Engineer: A tryptophan sits on a strand in this site, near a helix and several acidic side chains. The target is a Regulator of ribonuclease activity B domain-containing protein from Paracoccaceae, and the binder is a nanobody.

Target sequence: MSHDYNAQRAETFETFETMGKEITLPKRAVVDFQFYPEEIEADWDGLEAALREKGFTTTRYEDEETLDASIGPIEVTPDSIWKWEKLATEVALKFDFNPDGWGMVED

Starting nanobody: QWQLVESGGGLVQAGGSLRLSCTASGFIFRRAFMGWYRQTAGNEREWVAFIFPDGSALYADSVKGRFTISRDNAKNTVYLQMNSLKPEDTAVYYCAALEWGKSELSWGQGTPVTVSS

This is the structural model for those sequences.
């Protein structure tokens, strides 16, 4: 089954809009896109190398079995976040890693 | 529906510390954003801190360096560690939750905090 990028984008935009009403978002931040593997025997090294080629830094959280792809500081706008989220997701899906949202650290 | 229950409020001397807790039920906690807000009489509710599902956090300028938000997904609980408390921190503190793609927050009932000089 192919991934529904339109649904992912809509979720990001709605979430961002709601947060912007409720908190003060920074103008720029390091944004972290989280992924988890579909299968136990996953190619973590391959995914990290591919993400790094696209300009991300990567962090493994082995206790949580997740991987963060981080980029920034970037502008904190829904279009900017989605641009990088989509790129990271396209790469991750080739390695059977699934997207699980994003977070940020103020620059 | 969603239920958020705050605890840990009380009376504390200026310069002291308190740790607030908020236990959530009725939604998928590990994917939720969690936040703390506060309100004084006659004023609008003020955002204090916000934590993303991955544990990254943002803070209002008035509390940076003094307050720390954290989460324990195994306990469906978010915490607010409040250090170096000032009388100006006196308020009712509310826990809030937001799920991905939702258009509004869910709110707790609040826990009062009084900081005396």
């Amino acid at each position: 089954m192919s991934h529904d990028y339109n649904a992912q984008r809509a979720e990001t935009f709605e979430t961002f809009e709601t947060m912007g009403k409720e908190i003060t978002l920074p103008k720029r931040a390091v944004v972290d896109f989280q992924f988890y593997p579909e299968e136990i025997e996953a190619d973590w090294d391959g995914l990290e190398a591919a993400l790094r080629e696209k300009g991300f830094t990567t962090t493994r959280y082995e206790d949580e079995e997740t991987l963060d792809a981080s980029i920034g500081p970037i502008e904190v706008t829904p279009d900017s976040i989605w641009k990088w989220e989509k790129l990271a997701t396209e790469v991750a899906l080739k390695f059977d890693f699934n997207p699980d949202g994003w977070g940020m650290v103020e620059d | 529906q969603w239920q958020l229950v705050e605890s840990g409020g009380g009376l504390v001397q200026a310069g002291g510390s308190l740790r607030l807790s908020c236990t959530a039920s009725g939604f998928i906690f590990r994917r939720a954003f969690m936040g703390w807000y506060r309100q004084t009489a006659g004023n609008e509710r003020e955002w204090v801190a916000f934590i993303f599902p991955d544990g990254s956090a943002l803070y209002a300028d008035s509390v940076k360096g003094r307050f720390t938000i954290s989460r324990d997904n195994a306990k469906n609980t978010v915490y607010l560690q409040m250090n170096s408390l000032k009388p100006e921190d006196t308020a009712v503190y509310y826990c809030a939750a937001l799920e991905w793609g939702k258009s509004e927050l869910s709110w707790g009932q609040g826990t009062p905090v009084t900081v005396s000089s």

Analyst: That is target W102, contacted by binder F52 in CDR2 and W100 in CDR3. Numbering runs sequentially along each chain, without an antibody scheme. Every structure and every effect on binding here is a computational judgment from a predicted model, not a measurement.

Engineer: What does the first step, A57G in CDR2, do?

Analyst: Binder A57 only grazes target M104, yet the mutation is predicted to destabilize the complex and is dropped. Glycine keeps that faint contact, so the cost may lie in a more flexible backbone.

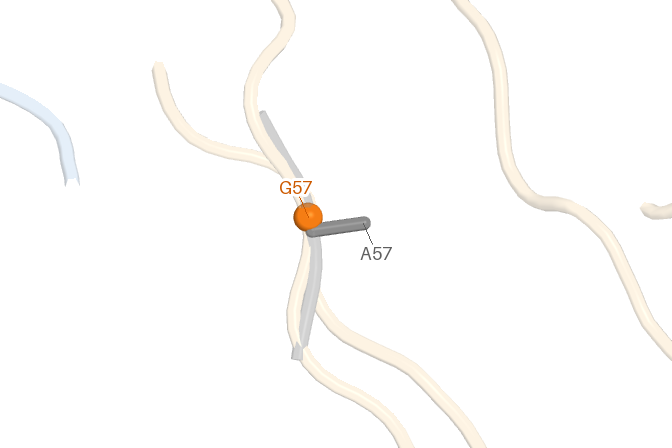
Close-up of A57G, with the old side chain gray and the new orange; target residues, blue elsewhere, are too distant to be drawn. These views use one predicted model apiece and draw its polar contacts as dashes; the text counts only contacts that most of the models share.

Engineer: And D54G+S56T?

Analyst: Binder D54 sits near the like charges of target D32 and D68, while S56 rests against target M104 and hydrogen-bonds to its backbone. The pair is predicted to destabilize the complex greatly, so the starting design stays. G54 has no steady contact, and T56 keeps the bond but loses the packing. Binder S103 gains contact with target E14. These shifts don't readily explain so large a loss.

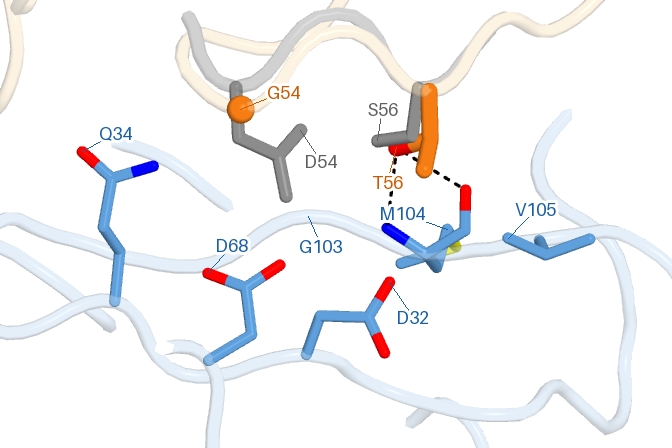
D54G+S56T with target D32, Q34, D68 and M104.

Engineer: What about F33H+D54T?

Analyst: F33 in CDR1 lies against target T15 and M19, and D54 still faces the two aspartates. This step is predicted to stabilize the complex and becomes the best design so far. H33 hardly reaches the helix, but T54 packs against target Q34 and W102, and both T54 and S56 now hydrogen-bond to target D32. Trading repulsion for hydrogen bonds plausibly helps, though neither mutation can be credited alone.

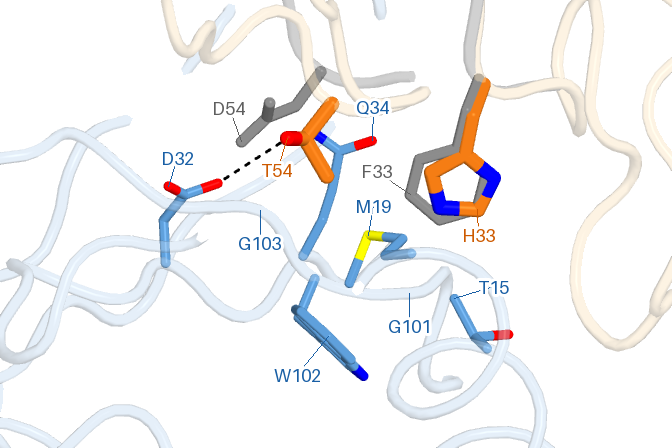
F33H+D54T with target T15, M19, D32, Q34 and W102.

Engineer: How does F52I+S103T fare?

Analyst: Binder F52 nestles among target M19, W102, G103 and M104, while S103 in CDR3 brushes target E14 and T18. The mutations are predicted to destabilize the complex severely and are discarded. No reliable pose emerges. Losing the well-packed ring is the likelier cause, but it isn't isolated.

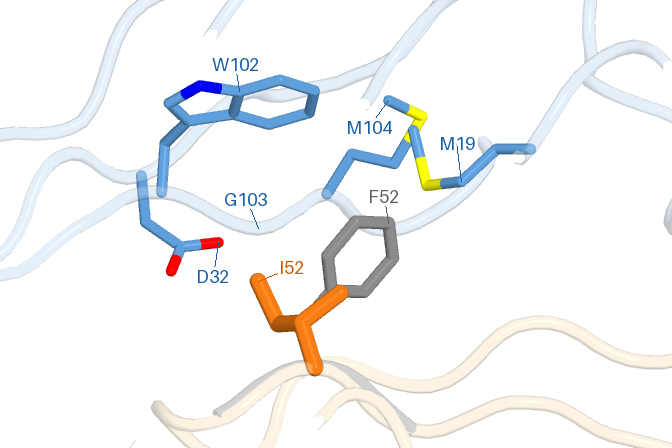
F52I, laid onto the earlier design's pose, with target M19, W102, G103 and M104.

Engineer: And L58R in CDR2?

Analyst: L58 lies against target P26 and M104. Arginine is predicted to destabilize the complex greatly, so leucine stays. The variant can't be placed with confidence, but a charged group probably suits this nonpolar patch poorly.

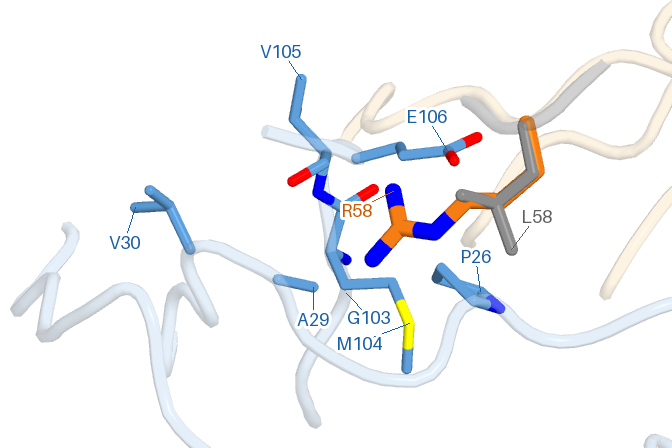
L58R, laid onto the earlier design's pose, with target P26, M104 and E106.

Engineer: What does S56T do alone?

Analyst: S56 hydrogen-bonds to target D32 and the M104 backbone, and also packs against M104. Predicted stability is about unchanged, and serine is kept. Threonine loses the D32 bond but preserves both M104 contacts, suggesting that either small hydroxyl side chain can serve.

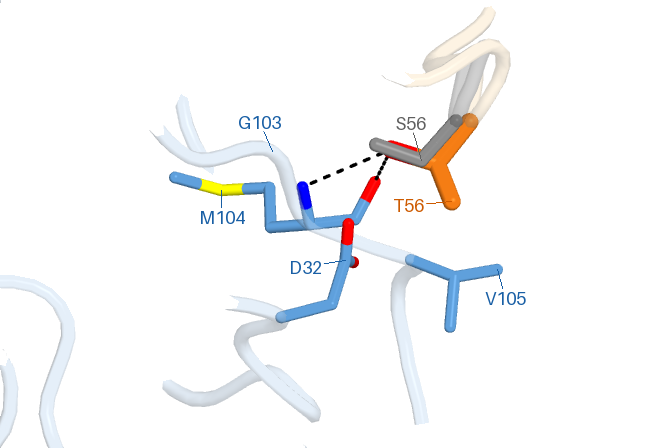
S56T with target D32, G103, M104 and V105.

Engineer: And S56I?

Analyst: This replaces the same serine, with its bonds to target D32 and M104. It is predicted to destabilize the complex sharply and is set aside. There is no dependable pose to inspect. Isoleucine branches like threonine, so its extra bulk and missing hydroxyl are the likely problems.

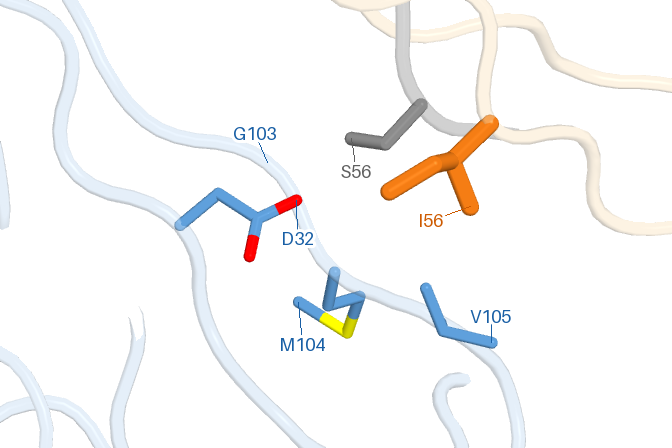
S56I with target D32, G103, M104 and V105.

Engineer: What happens with W100R+K102Q in CDR3?

Analyst: Binder W100 covers target E11, T15, G101 and W102, and the backbone of binder K102 hydrogen-bonds to target T18. Together the mutations are predicted to stabilize the complex, and both carry forward. R100 forms salt bridges with target E11 and D100 and bonds to the D100 backbone, while Q102 keeps the T18 bond. A positive charge between two acids probably helps, although Q102 may contribute.

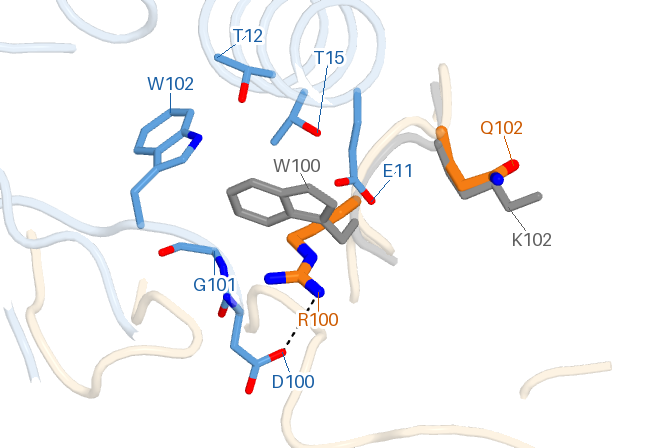
W100R+K102Q with target E11, T15, D100, G101 and W102.

Engineer: Then R100K?

Analyst: R100 bridges target E11 and D100. With lysine, the complex is predicted to be about as stable, and arginine stays. K100 bridges only to E11, and CDR3 loses its backbone bonds to target T15 and T18, while binder L58 gains contact with target V105. The charge may matter more than the exact network.

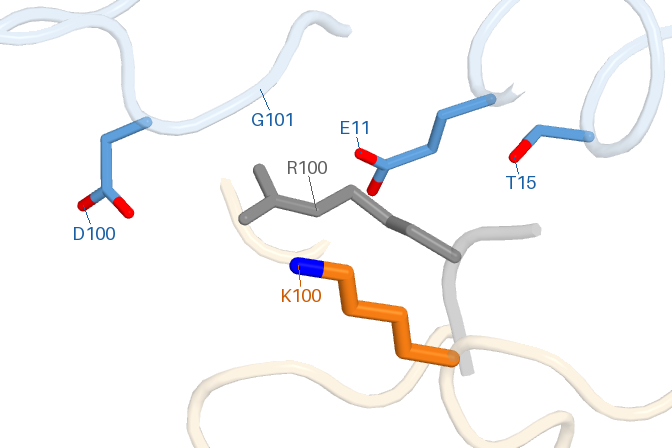
R100K with target E11, T15, D100 and G101.

Engineer: What about R30Y+E104H?

Analyst: R30 in CDR1 forms a salt bridge with target D100, and E104 in CDR3 skims target T18. The prediction is essentially level, so neither mutation is adopted. Y30 and H104 only graze those respective partners. The lost bridge may be dispensable because binder R100 also pairs with that aspartate.

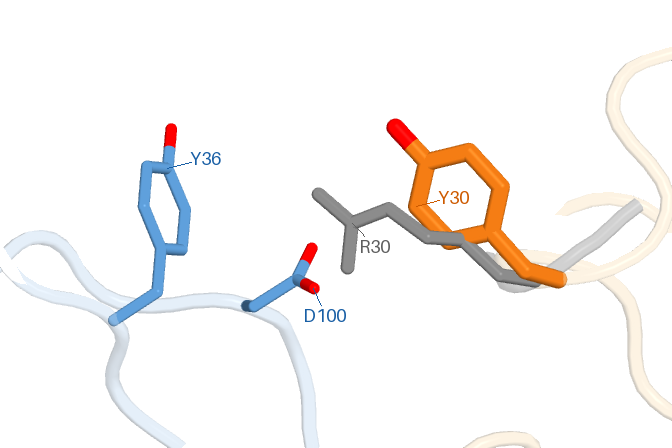
R30Y with target Y36 and D100.

Engineer: And T54S+S56Y?

Analyst: Both existing residues hydrogen-bond to target D32. T54 also packs against target D32, Q34 and W102, and S56 holds target M104. This step is predicted to destabilize the complex and isn't kept. Y56 stretches along target M104 to D107, and S54 bonds to the M104 backbone instead of D32. Binder F52, L58 and R30 lose their holds on target W102, M104 and D100, respectively, suggesting that the large ring shifts the fit.

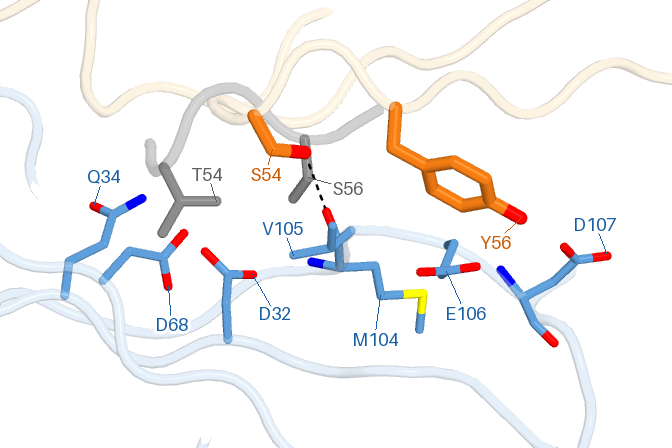
T54S+S56Y with target D32, Q34 and M104 to D107.

Engineer: How does S56L compare?

Analyst: Again the serine starts out bonded to target D32 and M104. A large destabilization is predicted, so it remains. Leucine packs against target M104 and V105 but makes neither hydrogen bond, and binder T54 loses its packing against target Q34. Nonpolar bulk appears a poor substitute for a compact polar fit.

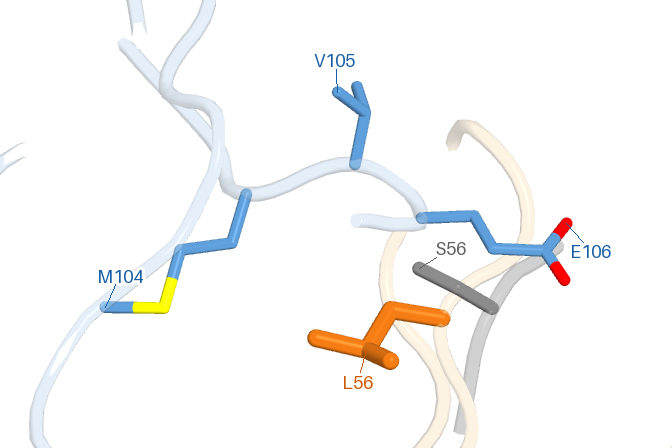
S56L, with the old binder laid onto the new pose, beside target M104, V105 and E106.

Engineer: What does F52Y+S103Y do?

Analyst: F52 sits among target M19, W102, G103 and M104, and S103 scarcely meets target E14 and T18. The pair is predicted to destabilize the complex greatly and is dropped. Y52 keeps the same neighbours, and Y103 hydrogen-bonds to target E14. However, binder S56 and R100 both lose their bonds to the target backbone. Accommodating either tyrosine might pull them out of position.

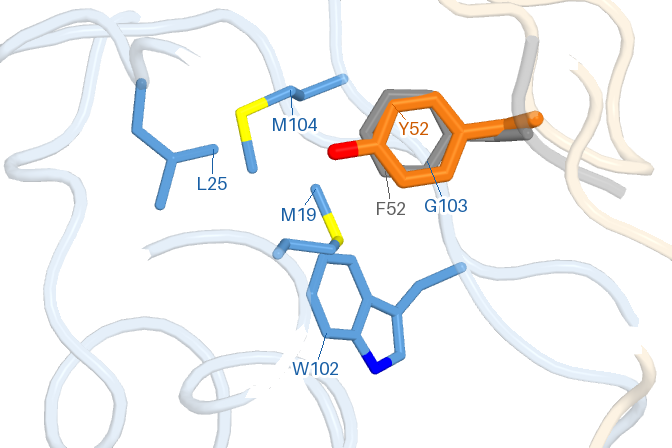
F52Y with target M19, L25, W102, G103 and M104.

Engineer: And L58W?

Analyst: In the best design so far, L58 contacts target P26, M104 and E106. Tryptophan is predicted to destabilize the complex heavily and is rejected. It adds contact with target V105 and a bond to the M104 backbone. Meanwhile, binder Y37 and T54 lose hydrogen bonds to target E22 and D32, and binder W47 leaves target T24. The bigger ring seems to gain locally by disturbing the wider interface.

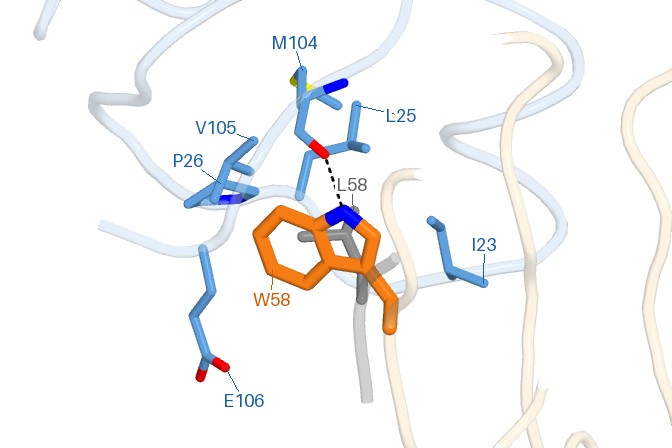
L58W with target P26, M104, V105 and E106.

Engineer: What about R30L+L105H?

Analyst: R30 pairs with target D100, and L105 in CDR3 leans on target E22. These mutations are predicted to destabilize the complex, so neither carries forward. L30 has no lasting contact, H105 touches target T18 and E22, and binder Y37 trades its bond to the E22 backbone for packing. Since R30 was replaced earlier without apparent cost, histidine is the likelier cause, though that isn't established.

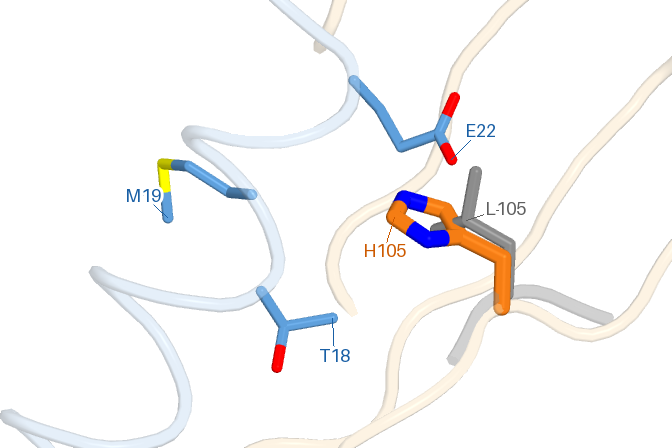
L105H with target T18, M19 and E22.

Engineer: And P53T in CDR2?

Analyst: P53 makes only glancing contact with target Q34 and W102. Threonine is predicted to stabilize the complex, making this the best design so far. T53 lightly touches those residues plus target D100 and G101, and binder L58 gains contact with target V105. Such small changes explain little, but removing proline's constraint may let the loop settle.

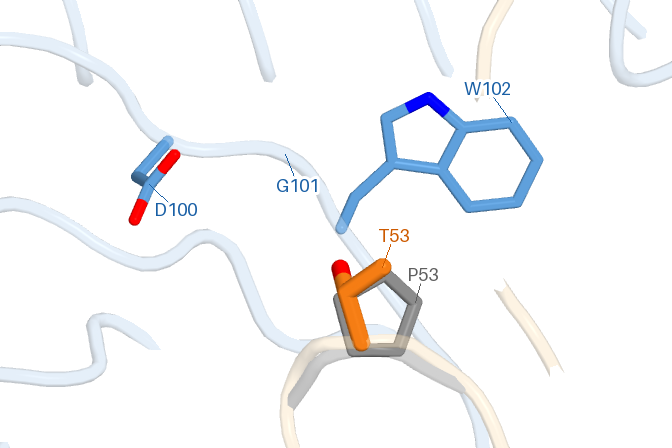
P53T with target D100, G101 and W102.

Engineer: What does T54G do?

Analyst: T54 hydrogen-bonds to target D32 and lies against target Q34 and W102. Predicted stability hardly moves, and threonine is retained. Glycine merely brushes Q34, and binder R100 loses its packing against target D100. The threonine's contacts therefore seem dispensable in this version of the loop.

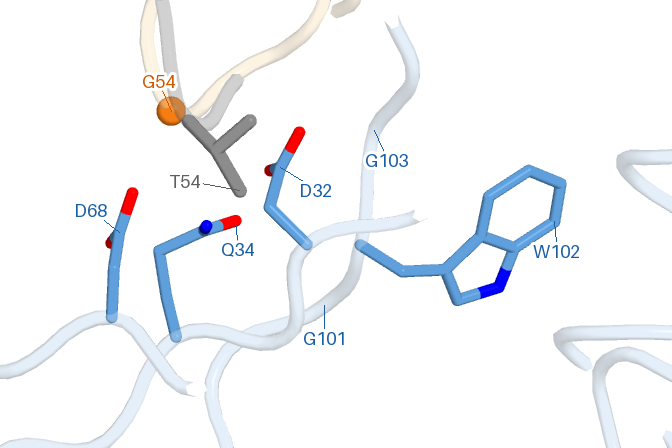
T54G with target D32, Q34, D68 and W102.

Engineer: Which design is best overall?

Analyst: The one carrying F33H+P53T+D54T+W100R+K102Q. It is predicted to form a far more stable complex than the starting nanobody, with a confidently modelled interface.

Final sequence: QWQLVESGGGLVQAGGSLRLSCTASGFIFRRAHMGWYRQTAGNEREWVAFIFTTGSALYADSVKGRFTISRDNAKNTVYLQMNSLKPEDTAVYYCAALERGQSELSWGQGTPVTVSS

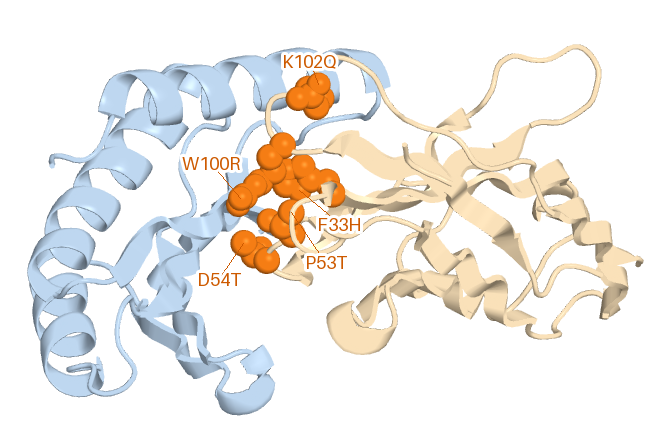
The whole final complex, target pale blue and binder pale orange, with side chains that differ from the start as orange spheres.

Engineer: So what does this target want from a binder?

Analyst: The predictions favor a closely fitted nonpolar centre, with binder F52 against target M19, W102 and M104, and L58 against target P26 and M104. Framework W47 and CDR2 F50 extend that surface over target I23, and binder Y37 bonds to the target E22 backbone, though those three were never varied.

Around that centre, they favor serine or threonine at binder position 56 to meet the target M104 backbone, and threonine over proline at 53. They also lean toward a small uncharged residue at 54, near target D32 and D68, and arginine or lysine at 100, near target E11 and D100, although both gains came in paired mutations.

They argue against bulky side chains at binder position 56, glycine at 57, arginine or tryptophan at 58, and probably replacing F52. Extra local contacts tend not to improve predicted binding when they cost hydrogen bonds elsewhere in the interface.